# Shaping a minibinder against a bacterial ATP-binding cassette protein

The target is a bacterial ATP-binding cassette domain-containing protein, possibly just one domain of it.

Target sequence: MSDLAKTFPGHAGEEVQAVGGVSFRAHAGEVFGLLGLNGAGKTTTLRMLSTVLTPTRGTASLAGHDIREEPMKVRESIGFLSGTTGLYHRLTPRETLRFFGQFHGLEGAALDARVDLVLRTFGIEPFADQRCEKLSTGMKQKTNIGRTVVHDPAVLILDEPTSGLDVLAAQASLDFVEQCKQEGKCVVFSTHIMSEAERLCDRVAIIHEGTIRAEGTVEELRERTGRHYLEDIFRDVVLGEAKPSRG

Starting 73-residue minibinder: MDIYEEFLEEVEDLIEEFEENHGKLTEEQKESLEQMFRRIYNIVKDILPDGPDEEILELLMEIARDILFQIAN

In silico complex, binder last:
């Protein structure tokens, strides 16, 4: 993506800049982490990449399709998962997967086979025929993961995929990221939890106040800052401290 | 009244509300939305062939709002 920016209107006609120009690349088989505090521009950036939000400036290419010119083809190539992603409470998980599978063009035996595979792969089958309104938080998360992947996207965009979840439900999201990486997919995810990024990410970008302040592998950032833990790196980068070189 | 006709009437109101808040949709965008809403209706009826009309309509409107939210950006 190149020079992606978003500005919102304010109350008195003033403008609020949520993202001030963001550029990075993520590749197949790579987990790229967008790290920042709440309000840093993470969600706005991911929403623009997923075509949920139109950029004020700049563009991005996902799986060879431009988010401005070919938004429908981008949507076919991506799976978007957010902490605010809701389920249709009147549907069961099986019905949810069938709906999104058909919406993405699957039909007949191919649809049935894909739905069954997703139900088994993500541990949804035991509750596949209960209405989503009756599911626990962990069951809802597994269903959301299944919905995200039913059309077999090449790119996963995950907005704070563990936020607001208990430890067991959050584990489903983390396992999902690992599986996508093993399958050679491109994963872009946001988090404010540095230990998740250290565990999962191949490369990271630190975003603060709508701009990227540092980017690289965790190891490159360690070398650049002289810090070992990503939390310390994050703090130094965000505070703008010059770190003396210590042999 | 047929549930599909009721859905279309409510979607027209929803589109007008959307345009008041987010600007006019192009004719191309409106045609794409109509095709998408028809697809959605057909999929929902396939999944829930015996569903009560009120539940079907509520579900269709939830989905329609989600689609318009995607367009708003």
């Amino acid at each position: 993506m190149s020079d992606l920016a978003k500005t919102f209107p304010g109350h008195a006609g003033e403008e609020v800049q949520a993202v001030g120009g963001v550029s990075f690349r993520a590749h197949a088989g790579e987990v790229f982490g967008l790290l920042g505090l709440n309000g840093a521009g993470k969600t706005t950036t991911l929403r623009m990449l997923s075509t949920v939000l139109t950029p004020t400036r700049g563009t991005a290419s996902l799986a060879g399709h431009d988010i401005r010119e070919e938004p429908m083809k981008v949507r076919e190539s991506i799976g978007f998962l957010s902490g605010t992603t809701g389920l249709y409470h009147r549907l069961t998980p099986r019905e949810t997967l069938r709906f999104f599978g058909q919406f993405h063009g699957l039909e007949g035996a191919a649809l049935d086979a894909r739905v069954d595979l997703v139900l088994r792969t993500f541990g949804i089958e035991p509750f596949a025929d209960q209405r989503c309104e009756k599911l626990s938080t962990g069951m809802k998360q597994k269903t959301n993961i299944g919905r995200t992947v039913v059309h077999d996207p090449a790119v996963l965009i995950l907005d704070e995929p563990t936020s607001g979840l208990d430890v067991l439900a959050a584990q489903a999201s983390l396992d999902f990221v690992e599986q996508c990486k093993q399958e050679g997919k491109c994963v872009v995810f946001s988090t404010h939890i540095m230990s998740e990024a250290e565990r999962l990410c191949d490369r990271v970008a630190i975003i603060h106040e709508g701009t990227i302040r540092a980017e690289g592998t965790v190891e490159e950032l360690r070398e650049r800052t002289g810090r070992h833990y990503l939390e310390d790196i994050f703090r130094d980068v965000v505070l703008g401290e010059a770190k003396p070189s210590r042999g | 009244m047929d549930i599909y006709e009721e859905f279309l009437e409510e979607v027209e109101d929803l589109i007008e509300e959307f345009e008041e808040n987010h600007g006019k949709l192009t004719e191309e965008q409106k045609e794409s939305l109509e095709q998408m809403f028809r697809r959605i209706y057909n999929i929902v009826k396939d999944i829930l062939p015996d569903g009560p009309d009120e539940e079907i309509l509520e579900l269709l409107m939830e989905i329609a709002r989600d689609i318009l939210f995607q367009i708003a950006n």

The target's site combines aromatic Y88, F99 and F103 with aliphatic V52 and L91 and several arginines. The binder meets it mainly through helices 2 and 3.

All structures and outcomes here are computed rather than measured, and real binding may differ. Each trial makes swaps in the template, the best design so far.

## Trial 1: D46F and D66S

Are D46F and D66S neutral for binding? No, they are predicted to be very detrimental.

In the template, D46 on helix 2 forms a salt bridge with target R98, while D66 on helix 3 packs against and hydrogen-bonds to target Y88. The variant cannot be placed reliably. Both carboxylates are gone, but either swap could be responsible.

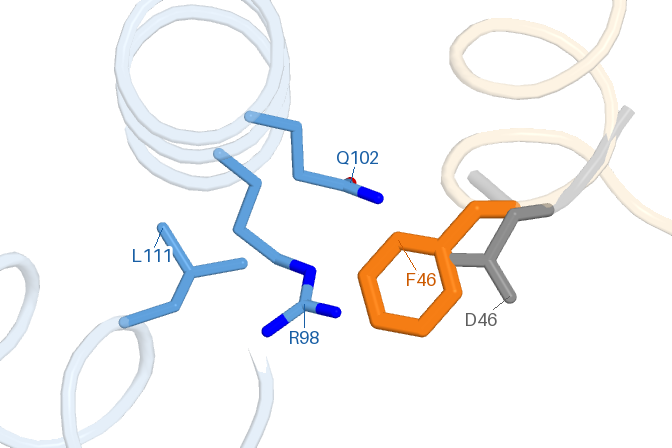
D46F overlaid on the template's pose, with the old side chain gray, the new one orange, and target R98, Q102 and L111 blue. Each close-up shows one of several predicted models, with close polar atoms joined by dashes; the text follows the consensus of the predictions, so the two can differ.

## Trial 2: I43M

Does I43M compromise binding relative to the template? Yes, severely, according to the prediction.

I43 on helix 2 nestles against target F99, Q102 and F103. With methionine, no dependable pose emerges. Both residues are hydrophobic, so the fit may rely on isoleucine's branched, less flexible shape.

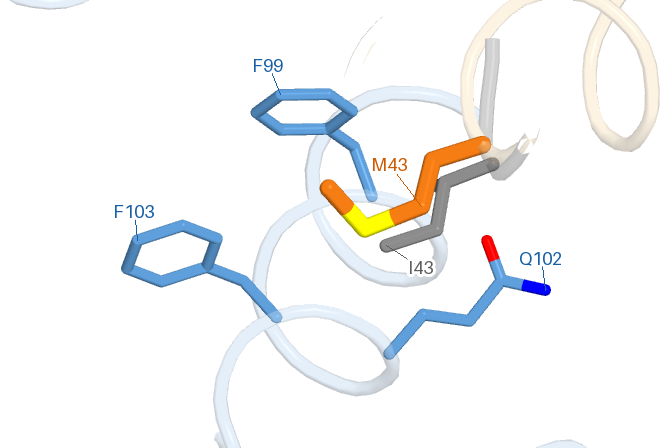
I43M beside target F99, Q102 and F103.

## Trial 3: I67E and Q70W

Do I67E and Q70W bring a gain, a loss or no change? A predicted gain, and this variant becomes the template.

On helix 3, I67 has no consistent partner, and Q70 only grazes target T51, V52 and R75. Now E67 forms a salt bridge with target R75 and rests against F103, while W70 packs against target V52 and R75. Charge pairing and the broad indole ring could both help, but neither is tested alone here.

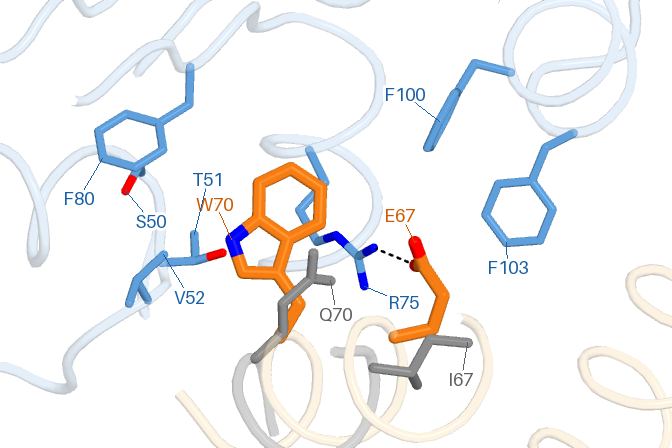
I67E and Q70W among target residues including T51, V52, R75 and F103.

## Trial 4: L48W and W70Q

Should L48W and W70Q be carried forward? No, they are expected to undermine binding badly.

The binder's loop residue L48 touches target L91, whereas W48 meets R90 instead. Restoring Q70 trades packing against target V52 and R75 for a glancing contact with V52. Either loss of hydrophobic contact could explain the result.

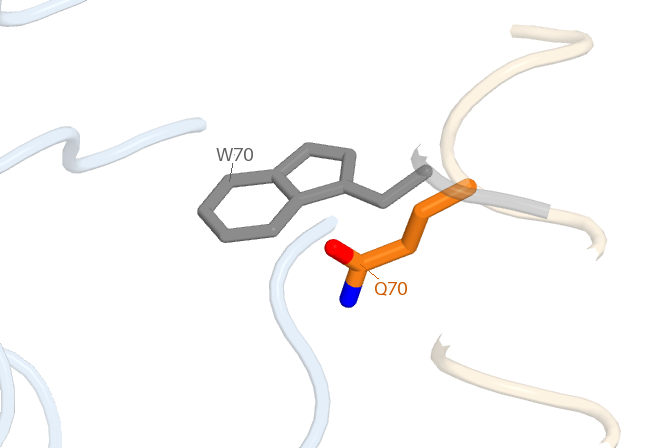
W70Q with the template overlaid on the variant's pose, and no target residue near enough to draw.

## Trial 5: M36E and E67R

What is the likely effect of M36E with E67R? A large loss in predicted binding.

M36 on helix 2 and E67 both contact target F103, and E67 also pairs with target R75. The variant's placement is uncertain. A charge at 36 may sit poorly beside the aromatic ring, and bulky R67 may be awkward near R75, but their effects cannot be separated.

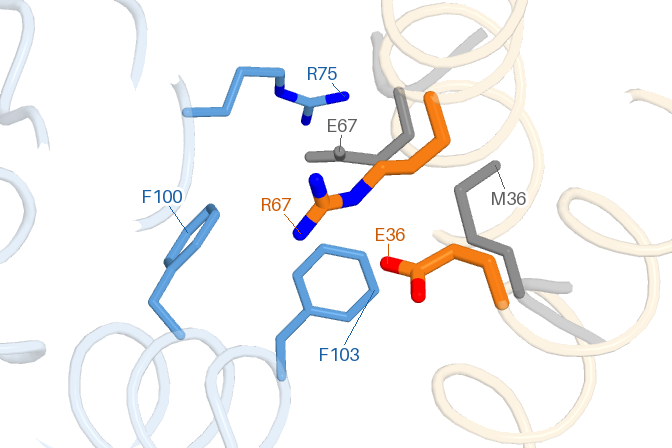
M36E and E67R overlaid on the template's pose, near target R75, F100 and F103.

## Trial 6: L59N

Would L59N bind better or worse than the template? Far worse, as modelled.

L59 on helix 3 lies against target Y88 and L91, and the variant finds no convincing pose. Asparagine's polar amide is costly to remove from water, so it probably suits this nonpolar patch poorly.

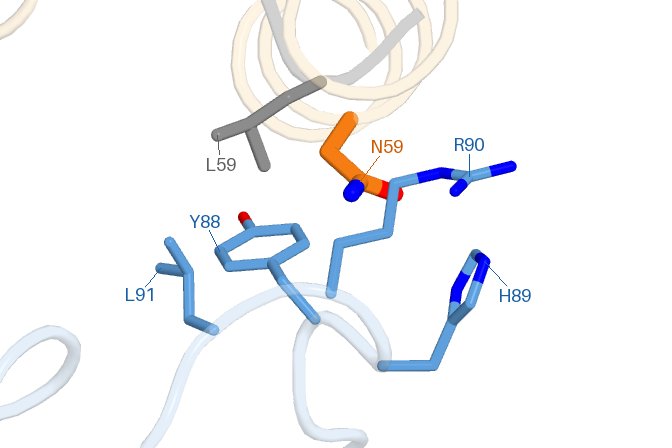
L59N overlaid on the template's pose, near target Y88, H89, R90 and L91.

## Trial 7: I43V and D46E

Are I43V and D46E neutral changes? No, the computed effect is strongly detrimental.

V43 keeps isoleucine's contacts with target F99 and Q102 but no longer reaches F103. D46 only brushes target R98 and Q102 in this template, while the longer E46 hydrogen-bonds to Q102. The lost packing may outweigh the new bond, although neither swap is isolated.

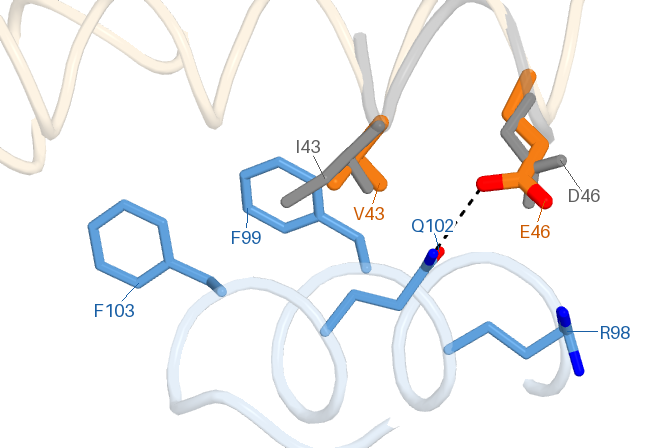
I43V and D46E beside target R98, F99, Q102 and F103.

## Trial 8: E55K and F69Y

Do E55K and F69Y compromise binding? Yes, predicted binding falls sharply.

On helix 3, E55 forms salt bridges with target R90 and R131, and F69 leans on target V52. The variant has no trustworthy pose. Lysine would put a positive charge beside these arginines, making repulsion a plausible cause, though this trial alone cannot separate the swaps.

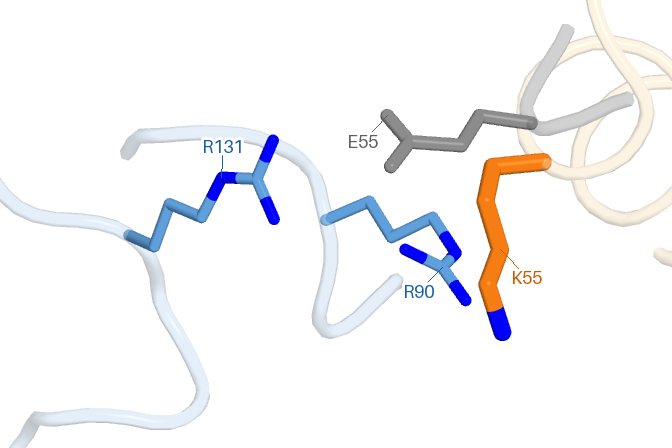
E55K overlaid on the template's pose, facing target R90 and R131.

## Trial 9: I40F and E62T

Is I40F with E62T a gain, a loss or neutral? A large predicted loss.

I40 on helix 2 makes only light contact with target F99 and F103, while E62 on helix 3 lies along target Y88. The variant's position is unresolved. Phenylalanine might crowd the aromatic patch, or the shorter threonine might fail to reach Y88.

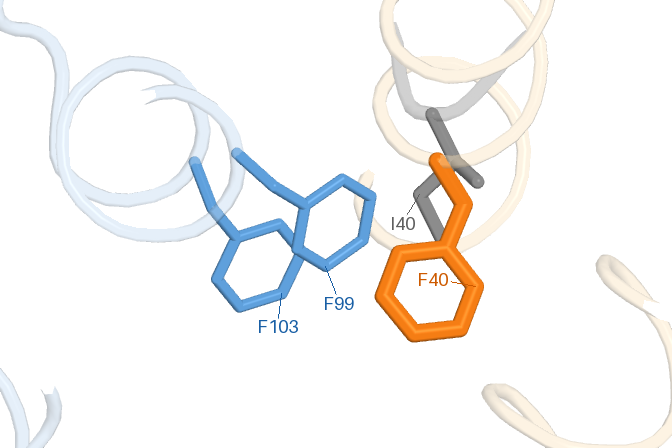
I40F beside target F99 and F103.

## Trial 10: E67K

Should E67K be carried forward? It is optional, since predicted binding is about the same, and the template keeps E67.

K67 gives up the salt bridge to target R75, keeps contact with F103 and adds F100. Binder W70 also loses its packing against target V52. Tolerance of a reversed charge suggests that the bridge is dispensable, perhaps because lysine's hydrocarbon stem compensates against the rings.

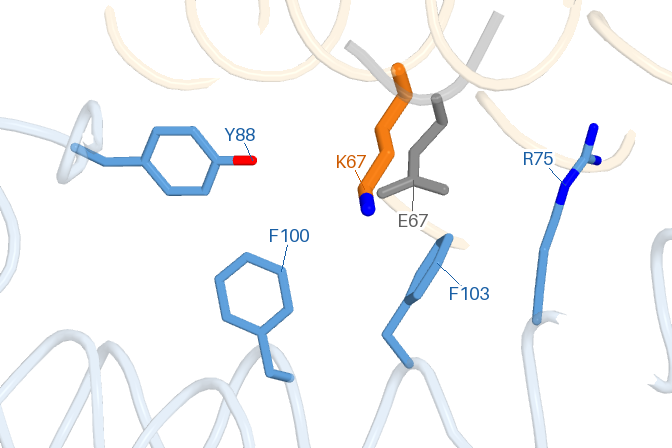
E67K among target R75, Y88, F100 and F103.

## Trial 11: E62Y

What is E62Y likely to do? It is expected to weaken binding greatly.

E62 rests against target Y88, and with tyrosine there the binder cannot be positioned with confidence. An aromatic neighbour does not guarantee useful stacking: the ring may be too bulky, or the negative charge may matter.

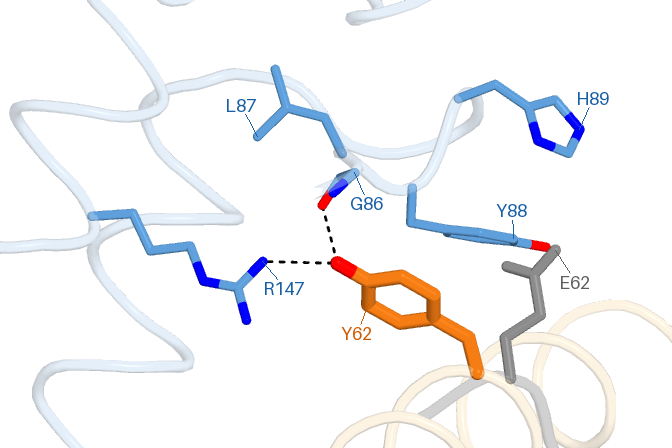
E62Y near target residues including Y88, H89 and R147.

## Trial 12: I47V and D66G

Would I47V with D66G bind better or worse than the template? Much worse, by prediction.

I47 on helix 2 fits against target E95, R98 and F99, and D66 hydrogen-bonds to target Y88. No reliable complex emerges for the variant. Valine offers less packing surface, while glycine removes the bonding side chain and tends to loosen helices. Any of these effects could contribute.

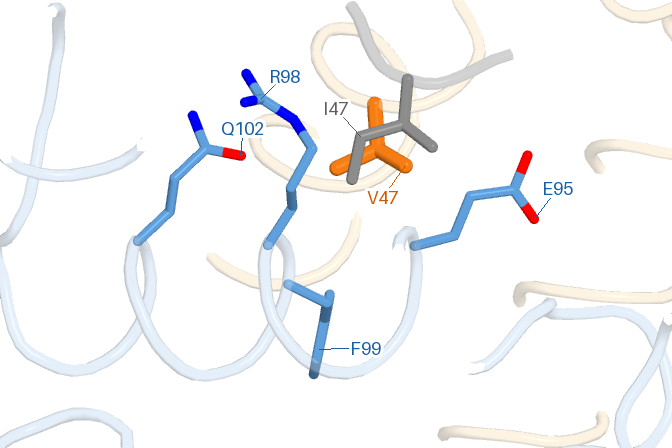
I47V beside target E95, R98, F99 and Q102.

## Trial 13: F69Y

Is F69Y alone neutral for binding? No, it is predicted to be beneficial, and it joins the template.

F69 contacts target V52, yet Y69 has no lasting target partner. Elsewhere, binder I71 gains packing against target M72. The contacts at 69 do not explain the gain, though a shift in helix 3 might. This result also points to E55K as the likely problem in trial 8.

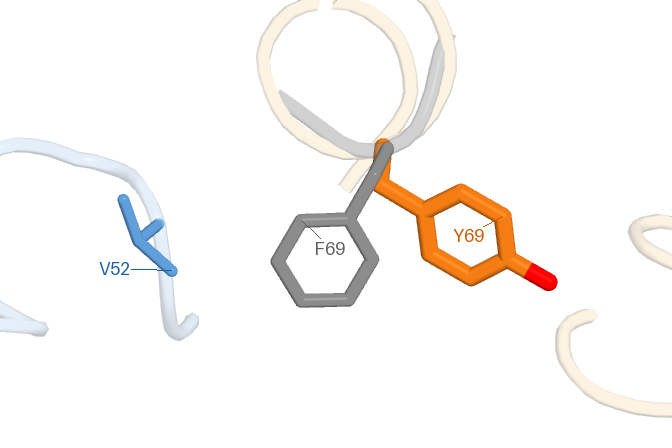
F69Y shown with target V52.

## Trial 14: E67Y and N73T

Do E67Y and N73T compromise binding? No, predicted binding roughly matches that of the template, which stays unchanged.

In this template E67 touches target F103 without a salt bridge, and Y67 does likewise. At the binder's tip, N73 hydrogen-bonds to the backbone of target T51 and contacts V52, whereas T73 merely skims V52 and L53. Binder W70 also loses a backbone hydrogen bond to target R75. These bonds may matter little, or tyrosine may offset their loss.

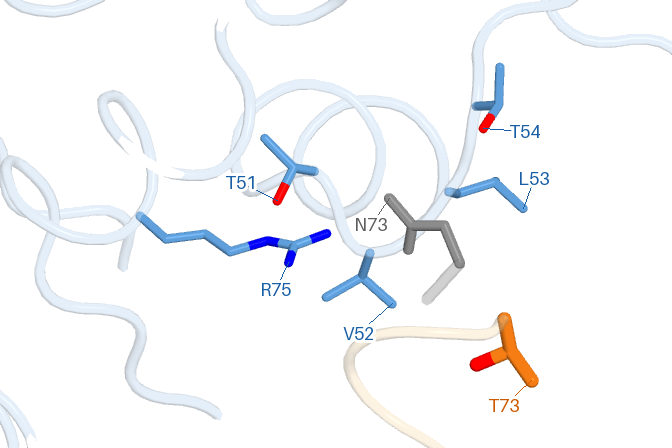
N73T near target T51, V52, L53, T54 and R75.

## Trial 15: S32I and M36Q

Do S32I and M36Q amount to a gain, a loss or neither? A computed gain, so both enter the template.

On helix 2, neither S32 nor I32 steadily touches the target, and Q36 contacts target F103 as M36 does. Elsewhere, E67 regains its salt bridge with target R75, and N73 gains a hydrogen bond to target T54. Meanwhile I40 loses packing against target F99, and hydrogen bonds disappear between R39 and the target's Q102 backbone and between W70's backbone and target R75. The benefit may come from the binder settling differently, and neither swap can be credited alone.

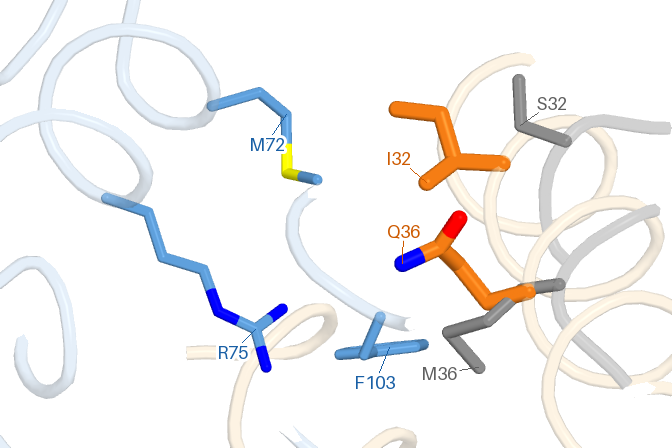
S32I and M36Q shown with target M72, R75 and F103.

## The resulting design

The best design carries S32I, M36Q, I67E, F69Y and Q70W, and is predicted to bind far better than the start.

Final sequence: MDIYEEFLEEVEDLIEEFEENHGKLTEEQKEILEQQFRRIYNIVKDILPDGPDEEILELLMEIARDELYWIAN

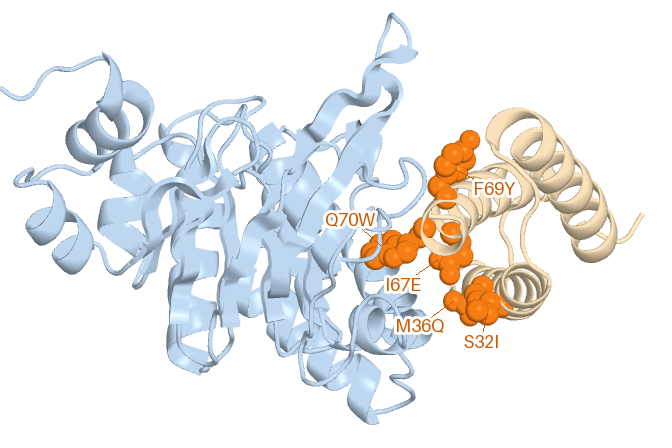
The final complex, with the target pale blue, the binder pale orange and side chains that differ from the start as orange spheres.

## What this target wants

The predictions favor a closely fitted aliphatic centre. Binder I43, V44, I47 and I63 gather around target F99, L59 covers Y88 and L91, and L48 adds to the L91 contact. Around these, they favor acidic side chains: E55 and E58 by target R90, with E55 also reaching R131, and E62 and D66 against Y88.

Toward the binder's end, the favored arrangement sets W70's broad ring against target V52 and R75, I71 against M72, and polar N73 by T51 and T54. Tyrosine is preferred to phenylalanine at 69. Position 67 appears permissive, with glutamate, lysine and tyrosine all reaching target F103, which binder Q36 and R39 also contact.

The predictions argue most directly against methionine at 43, asparagine at 59 and tyrosine at 62, and probably against a positive charge at 55. With less certainty, because those swaps come in pairs, they also discourage shortening 43, 47, 66 or 70, enlarging 40, 46 or 48, and placing a negative charge at 36.